# Fitting a nanobody to a Pseudofrankia acylphosphatase

A protein surface that mixes charges, hydrocarbon and bare backbone poses an awkward chemical problem: a binder must displace water without leaving polar groups stranded. Here that surface belonged to an acylphosphatase from Pseudofrankia, possibly one domain of the full protein, and the binder was a 121-residue nanobody.

Target sequence: MTATVFGMVQGVGFRDYVRTKGRRLGLVGSATNRADGGVDVVAEGPADACEALLELLVTGHTPGRTDRVEHTIGDAVGGMTGFVRR

Starting nanobody: QVQLQESGGGLVQPGGSLRLSCAASGRSLSGYAASWFRQAPGKEREFVATALRAGGYTFYADSVQGRFTVSRDNAKNTVYLQMNSLKPEDTAVYYCAIVEITPTVYRNFYWGQGTQVTVSS

Predicted complex (target, then binder):
């Protein structure tokens, strides 16, 4: 799964929040600041857990202000360990 | 059109319990993620809990973790918030909110009208 989160999400603890929730769901992946001010989220793991992370990004209280989330579900690439921020 | 009606609020002493209900009409909740928010006077609305569609997962704000339990009953088209060990700082209007999950999700929730919870001795 990949998601792009738009809004005021950089410099507010958003990436740490995503990392913490992703780890609690048993996911590996990353949350990466974009040049345009958004955050790219990559998560790999069980399909149910990836969907739960997506729903949390939309419905949960994330740091900052989330305006919209674009997402895609694709095949796992592999090779990642843990959930990191970048 | 979907309508959300909260109920179960009231006045309770510190340490008490309340169970809030959010009944939906017009549409089934099974296609929606559902959350509880609250807003105290003079403060911004804050997240309380979410009951996800996927995998039965639930998430809570740190301030209520271990005291509140969110659940959903899709057959009754209702979301619940069980609040235990209530504190004066839990005093707020509690709102339920839902959003449809699509490939591009705008955070445009459908909101209920709210139910007042007051925790005071």
């Amino acid at each position: 799964m990949t998601a792009t989160v738009f809004g005021m999400v950089q410099g507010v603890g958003f990436r740490d929040y995503v990392r913490t929730k992703g780890r609690r769901l048993g996911l590996v992946g990353s949350a990466t600041n974009r040049a345009d001010g958004g955050v790219d989220v990559v998560a790999e793991g069980p399909a149910d857990a990836c969907e739960a992370l997506l729903e949390l990004l939309v419905t949960g209280h994330t740091p900052g202000r989330t305006d919209r989330v674009e997402h895609t579900i694709g095949d796992a690439v592999g090779g990642m360990t843990g959930f990191v921020r970048r | 059109q979907v309508q959300l009606q909260e109920s179960g609020g009231g006045l309770v002493q510190p340490g008490g319990s309340l169970r809030l209900s959010c009944a939906a009409s017009g549409r089934s909740l099974s296609g929606y993620a559902a959350s509880w928010f609250r807003q105290a006077p003079g403060k911004e609305r804050e997240f309380v809990a979410t009951a996800l569609r996927a995998g039965g997962y639930t998430f809570y704000a740190d301030s209520v973790q271990g005291r509140f339990t969110v659940s959903r009953d899709n057959a009754k088209n209702t979301v619940y918030l069980q609040m235990n060990s209530l504190k004066p700082e839990d005093t707020a209007v509690y709102y339920c909110a839902i959003v449809e999950i699509t490939p591009t999700v705008y955070r445009n929730f459908y909101w209920g009208q709210g139910t007042q919870v007051t925790v005071s001795s």

All structures and outcomes here were computed, and none was checked by experiment. Residues are numbered sequentially along each chain, not by an antibody scheme.

A script made each candidate by mutating the parent sequence, the best nanobody up to that point. The starting design had no reliable modelled pose.

## p.Thr104Ile and p.Arg107Val

Predicted affinity rose with p.Thr104Ile and p.Arg107Val in CDR3, and this candidate became the parent sequence. A well-defined pose emerged, with Ile104 against target Arg68 and Glu70. Val107 touched target Val58, Thr66 and Asp67, and formed a backbone-to-backbone hydrogen bond with Asp67. Both new side chains favor extended backbone, which may suit pairing with a target strand, but their contributions could not be separated.

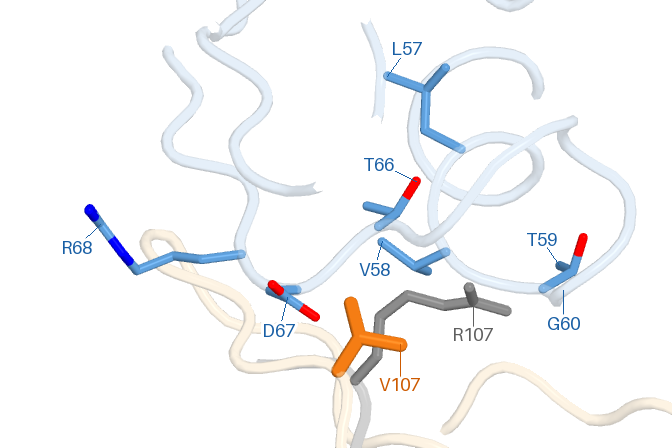
The p.Arg107Val site near target Val58, Thr66 and Asp67, with the old side chain gray, the new one orange and target residues blue. Dashes in these pictures mark polar contacts in a single prediction; some don't hold up in repeat predictions, and the text doesn't count them.

## p.Arg53Val, p.Val99Ala, p.Thr102Val and p.Val107Glu

Combining p.Arg53Val in CDR2 with p.Val99Ala, p.Thr102Val and p.Val107Glu in CDR3 was predicted to be very harmful. No dependable pose remained. In the parent sequence, Arg53 had formed a salt bridge with target Glu55, Thr102's backbone had bonded to target His71, and both valines had touched target Val58. Placing glutamate beside target Asp67 was one plausible problem among several.

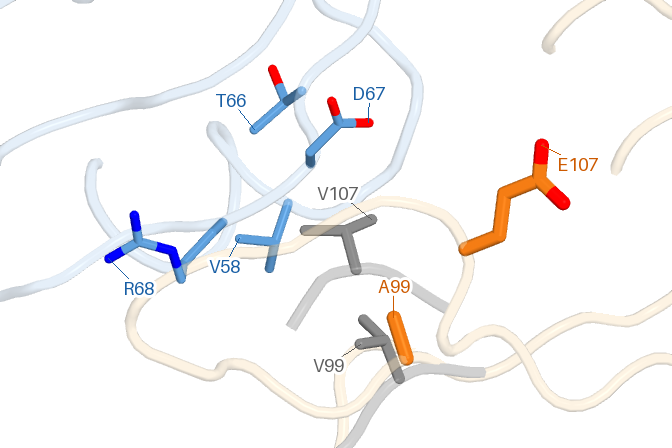
The p.Val107Glu and p.Val99Ala sites, overlaid on the earlier pose near target Val58 and Asp67.

## p.Gly55Asp and p.Tyr57His

With p.Gly55Asp and p.Tyr57His in CDR2, the nanobody was predicted to bind more weakly. Tyr57 had covered target Leu25 and Ala52, whereas the smaller histidine reached only Ala52. Asp55 found no lasting partner, and binder Thr50 lost target Thr59. Reduced hydrophobic coverage may have contributed.

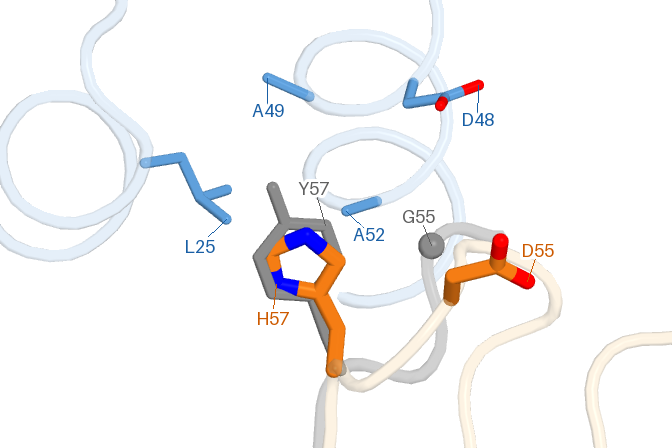
The p.Tyr57His and p.Gly55Asp sites near target Leu25, Asp48 and Ala52.

## p.Gly55Glu

On its own, p.Gly55Glu was predicted to be harmless, though no improvement, and was not kept. Glycine had grazed target Asp48, while glutamate made no persistent contact. Elsewhere, binder Tyr57 gained a hydrogen bond to target Asp48, and binder Ile101 met target Glu55. This tolerance of an acid pointed suspicion at histidine in the previous candidate.

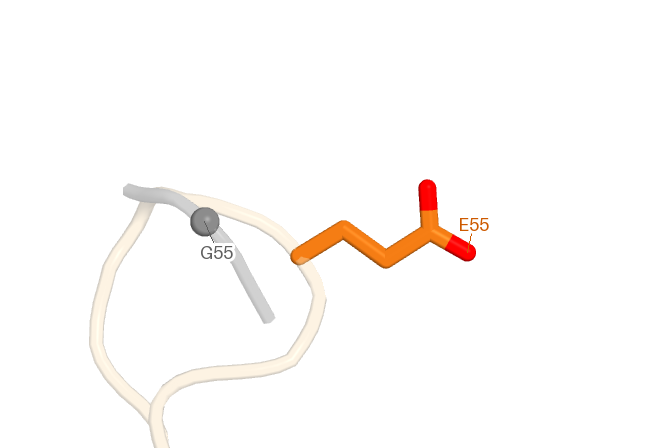
The p.Gly55Glu site, with the old binder overlaid on the new pose and no target residue close enough to draw.

## p.Val105Tyr

Predicted affinity fell sharply with p.Val105Tyr in CDR3. Valine had rested on target Val58 while pairing its backbone with target Val69. Tyrosine left no reliable pose, suggesting too little room for a ring beside the paired strands.

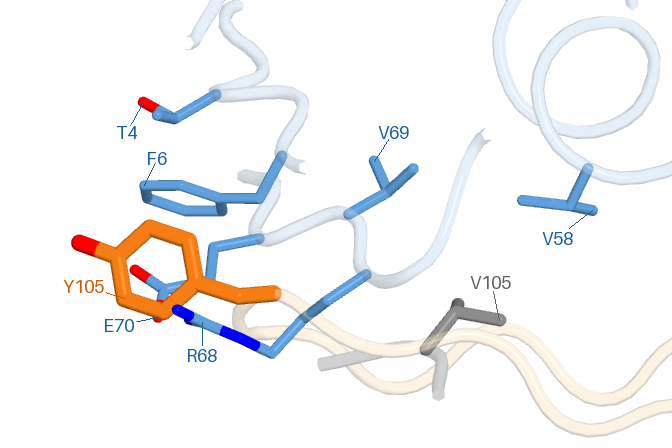
The p.Val105Tyr site, overlaid on the earlier pose near target Val58 and Val69.

## p.Val107Asn

The mutation p.Val107Asn was predicted to be harmful. Valine's contacts with target Val58, Thr66 and Asp67 gave way to an uncertain pose. Asparagine is similar in size but polar, and was probably a poorer neighbor for Val58.

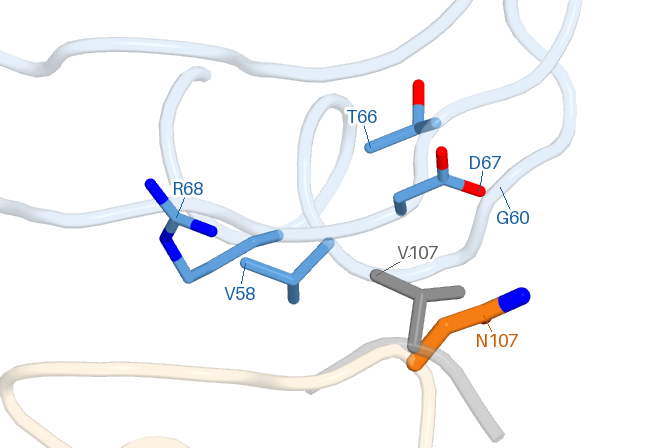
The p.Val107Asn site beside target Val58, Thr66 and Asp67.

## p.Ala33Thr

In CDR1, p.Ala33Thr left predicted affinity essentially unchanged and was not carried forward. Alanine had only brushed target Val58 and Thr59. Threonine hydrogen-bonded to target Glu55, which binder Ile101 now also touched. The new bond may merely have replaced bonds to water.

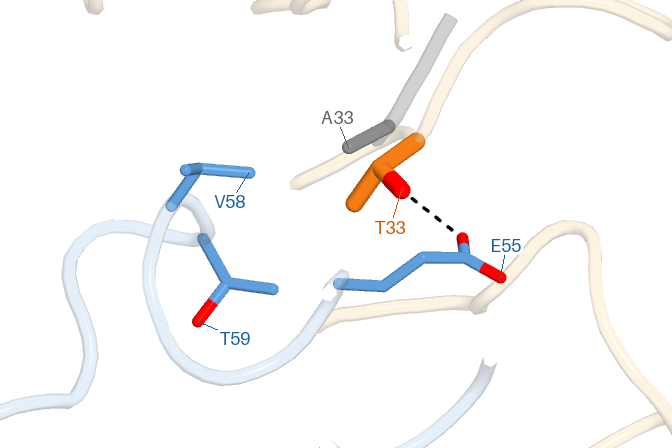
The p.Ala33Thr site near target Glu55, Val58 and Thr59.

## p.Gly31Arg, p.Phe59Asp, p.Glu100Arg and p.Thr102Ser

Together, p.Gly31Arg, p.Phe59Asp, p.Glu100Arg and p.Thr102Ser were predicted to be helpful, and all entered the parent sequence. In CDR2, Phe59 had leaned on target Lys21 and Leu56. Aspartate kept the Leu56 contact, formed salt bridges with target Lys21 and Arg24, and hydrogen-bonded to target His61.

Binder positions 31 and 100 had no stable contacts before or after, Ser102 preserved the backbone bond to target His71, and binder Arg53 lost its salt bridge. Charge pairing at Asp59 was an attractive explanation, but this candidate did not isolate it.

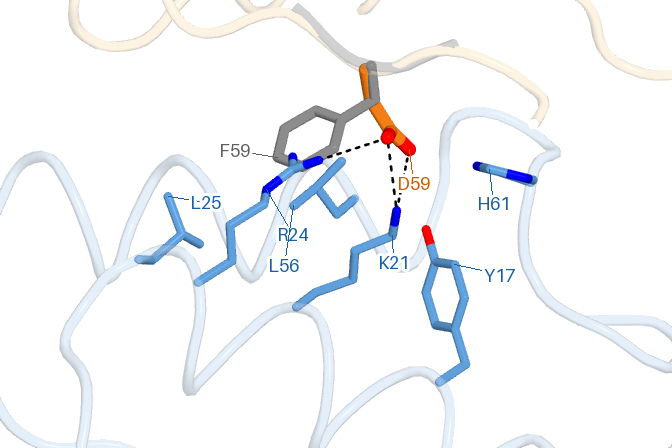
The p.Phe59Asp site among target Lys21, Arg24, Leu56 and His61.

## p.Asp59Glu and p.Ile104Thr

The candidate carrying p.Asp59Glu and p.Ile104Thr was predicted to bind more weakly. Glutamate retained the salt bridges but lost the hydrogen bond to target His61. Threonine still touched target Arg68 and Glu70, with less hydrocarbon to offer. Framework Phe37 lost target Gly60, while binder Arg53 regained its bridge. Either mutation could have been responsible.

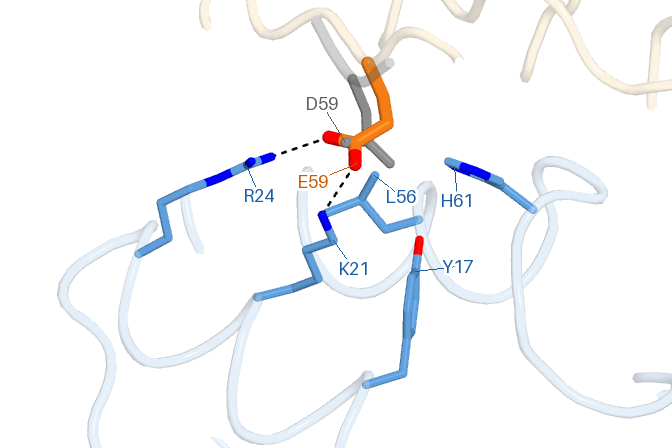
The p.Asp59Glu site near target Lys21, Arg24 and His61.

## p.Phe109Met

Predicted affinity dropped with p.Phe109Met in CDR3, although binder Arg53's salt bridge returned. Phenylalanine had covered target Thr59 and Gly60, but methionine reached only Thr59. A flat ring probably fitted this loop better than a flexible chain.

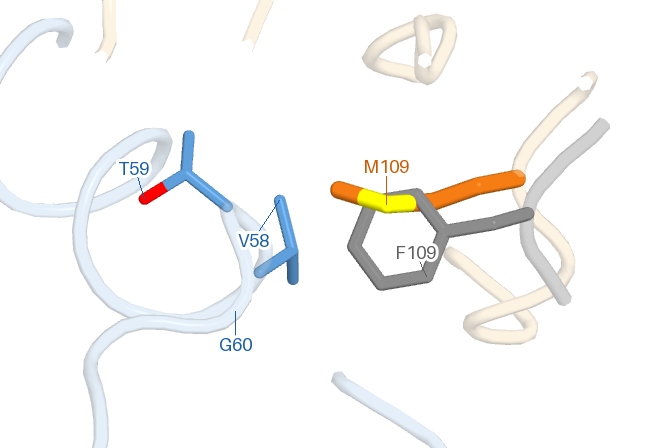
The p.Phe109Met site beside target Thr59 and Gly60.

## p.Ala33Tyr

The mutation p.Ala33Tyr was predicted to be harmful. Where alanine had made only glancing contact, tyrosine pressed against target Glu55, Val58 and Thr59, and binder Thr50 gained hydrogen bonds to the target's loop. However, binder Phe37 lost target Gly60, and binder Ala54 lost target Glu51 and Ala52. The bulky ring may have nudged the partners out of alignment.

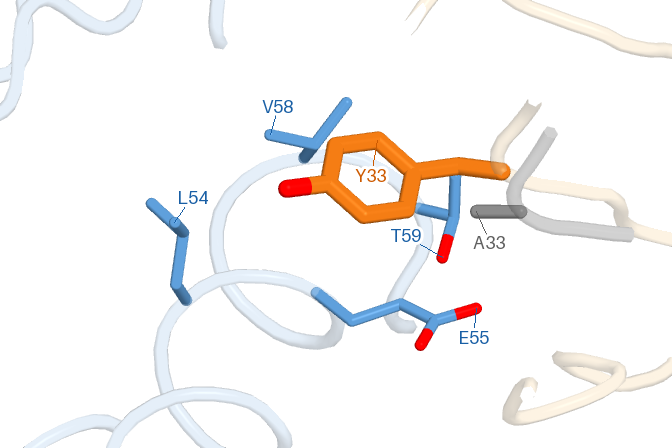
The p.Ala33Tyr site near target Glu55, Val58 and Thr59.

## p.Leu52Asn

With p.Leu52Asn in CDR2, predicted affinity fell. Leucine had spanned Ala52, Glu55 and Leu56 on the target's helix, and asparagine kept only Glu55. Binder Ala54 also lost its contacts, though binder Ala33 and Arg53 gained interactions with Glu55. The nonpolar patch apparently preferred hydrocarbon to an amide.

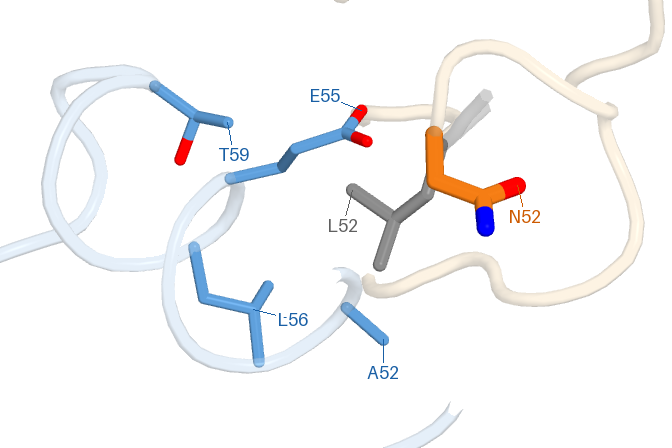
The p.Leu52Asn site against target Ala52, Glu55 and Leu56.

## p.Val99Asn, p.Pro103Leu, p.Ile104Arg and p.Phe109Glu

The CDR3 mutations p.Val99Asn, p.Pro103Leu, p.Ile104Arg and p.Phe109Glu were predicted to weaken binding greatly. No credible pose survived. The original residues had engaged target Val58, His71, Arg68 with Glu70, and Thr59 with Gly60, respectively. Losing proline's rigidity or turning three hydrophobic side chains polar could each have mattered.

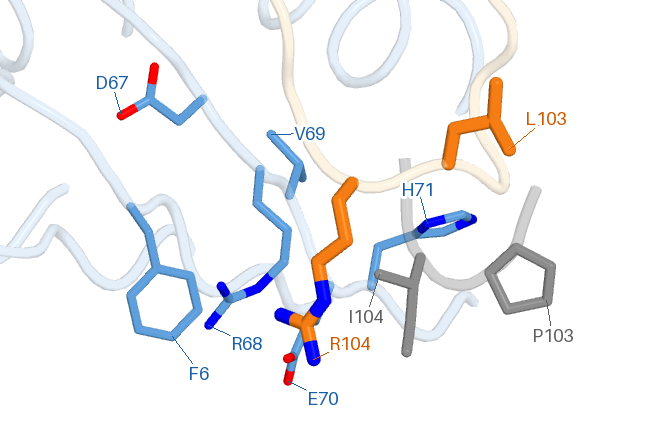
The p.Ile104Arg and p.Pro103Leu sites, overlaid on the earlier pose near target Arg68, Glu70 and His71.

## p.Ala54Ser and p.Val107Asn

Pairing p.Ala54Ser in CDR2 with p.Val107Asn was predicted to be harmful. Serine gave up alanine's contacts with target Glu51, Ala52 and Glu55, while binder Arg53 recovered its bridge. This time Asn107 held a pose, keeping the pairing with target Asp67 and adding a hydrogen bond to target Thr66's backbone. It lost target Val58, however, consistent with a need for hydrocarbon there.

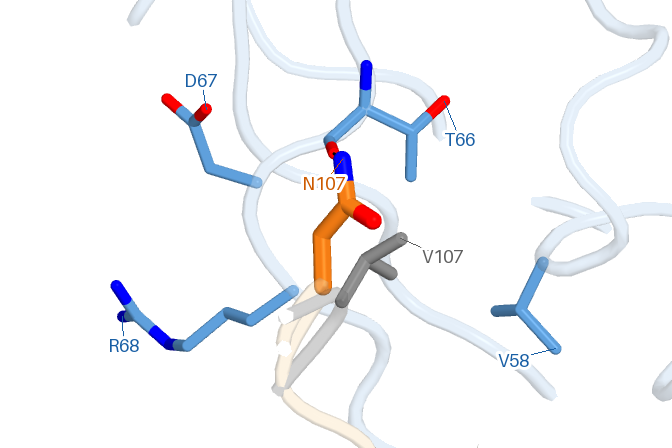
The p.Val107Asn site near target Val58, Thr66 and Asp67.

## p.Asp59Val

The nanobody was predicted to bind more weakly with p.Asp59Val. Valine still touched target Leu56 but could not replace the salt bridges to target Lys21 and Arg24 or the hydrogen bond to target His61. Binder Arg53's restored bridge did not compensate. This single mutation supported a role for aspartate's polar contacts.

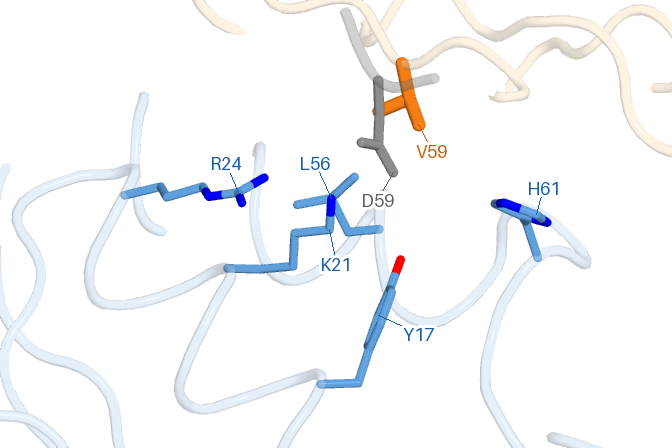
The p.Asp59Val site among target Lys21, Arg24, Leu56 and His61.

## p.Ser35Asn, p.Thr50Ala, p.Tyr57Ser and p.Ser102Thr

Predicted affinity declined with p.Ser35Asn, p.Thr50Ala, p.Tyr57Ser and p.Ser102Thr. In CDR1, Asn35 moved a hydrogen bond from target Thr59's backbone to Gly60's, while Ala50 stayed against Thr59. Ser57 abandoned target Leu25 and Asp48 and scarcely reached Ala52. Thr102 lost the backbone bond to target His71. Removing tyrosine's ring was a likely cost, though not isolated.

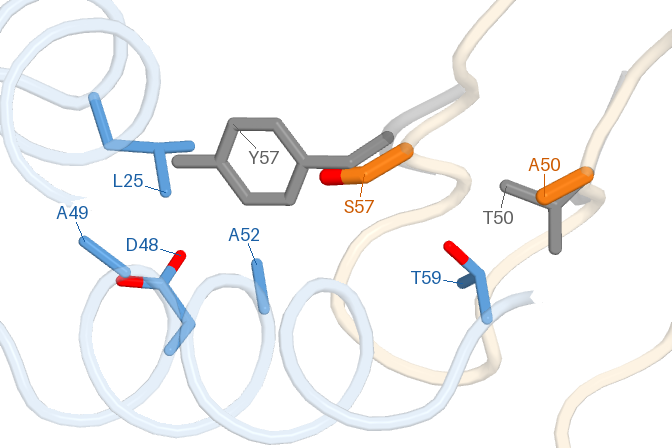
The p.Tyr57Ser and p.Thr50Ala sites near target Leu25, Asp48, Ala52 and Thr59.

## p.Ala54Asn

The mutation p.Ala54Asn was predicted to be helpful and joined the parent sequence. Like serine earlier, asparagine lost alanine's hold on target Glu51, Ala52 and Glu55. Meanwhile, binder Arg53 bridged to Glu55, and binder Tyr57 hydrogen-bonded to target Asp48. Both bonds had also appeared in unimproved candidates, so the contacts did not fully explain the gain.

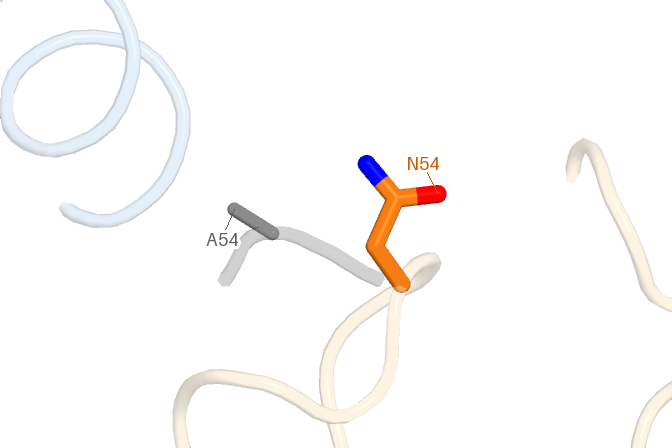
The p.Ala54Asn site, with the old binder overlaid on the new pose and no target residue close enough to draw.

## p.Thr50Ser

With p.Thr50Ser in CDR2, the nanobody was predicted to bind more tightly, giving a new parent sequence. Serine touched target Thr59 as threonine had. Binder Asp59 settled against target His61 but lost its bridge to target Arg24. Removing a methyl group may have eased the fit, although the contacts left the cause unclear.

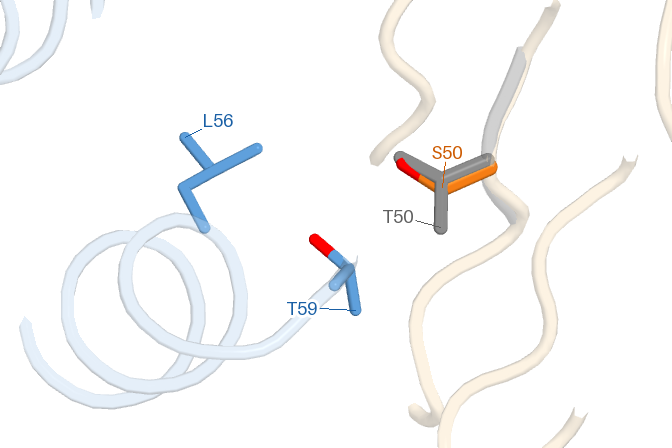
The p.Thr50Ser site beside target Leu56 and Thr59.

## p.Ser35Thr, p.Leu52Phe, p.Ile104Trp and p.Phe109Tyr

Predicted affinity fell steeply with p.Ser35Thr, p.Leu52Phe, p.Ile104Trp and p.Phe109Tyr, and the pose became unreliable. Binder Ser35 and Phe109 had engaged target Thr59, Leu52 the target's helix, and Ile104 its strand. Every replacement was larger, suggesting crowding without identifying a culprit.

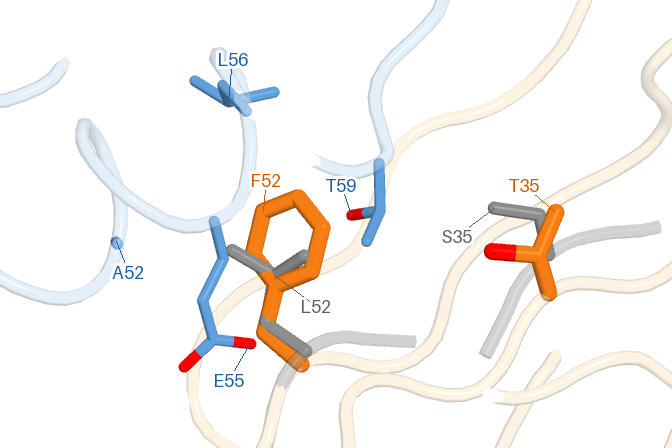
The p.Leu52Phe and p.Ser35Thr sites near target Ala52, Glu55, Leu56 and Thr59.

## What this target wants from a binder

The best design was the p.Thr50Ser candidate, which had a confident modelled interface and was predicted to bind far more tightly than the start. It carried p.Gly31Arg, p.Thr50Ser, p.Ala54Asn, p.Phe59Asp, p.Glu100Arg, p.Thr102Ser, p.Ile104 in place of threonine, and p.Arg107Val.

Final nanobody: QVQLQESGGGLVQPGGSLRLSCAASGRSLSRYAASWFRQAPGKEREFVASALRNGGYTDYADSVQGRFTVSRDNAKNTVYLQMNSLKPEDTAVYYCAIVRISPIVYVNFYWGQGTQVTVSS

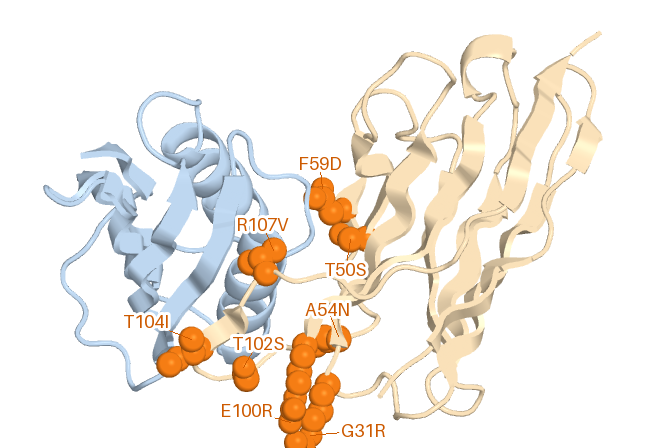
The final complex, with the target pale blue, the binder pale orange and side chains that differ from the start shown as orange spheres.

The predictions favored a CDR3 whose Pro103, Val105 and Val107 paired backbone with target His71, Val69 and Asp67. Compact hydrophobic side chains suited this stretch, with valines at binder positions 99, 105 and 107 gathering around target Val58, and Ile104 lying across target Arg68 and Glu70.

Against the target's helices, they favored binder Leu52 over Ala52 and Leu56, Tyr57 reaching Leu25 and Asp48, and Asp59 meeting Lys21 and His61. Binder Asn54 helped without a steady contact of its own. Around the target's Thr59–His61 loop, the favored design combined small residues at binder positions 33, 35 and 50 with the rings of Phe37, Phe47 and Phe109.

The predictions argued against tyrosine at binder positions 33 or 105, polar replacements at 52 or 107, and giving up Asp59's charge or Phe109's ring. Extra contacts were no guarantee of higher predicted affinity, especially when they came at the expense of existing ones.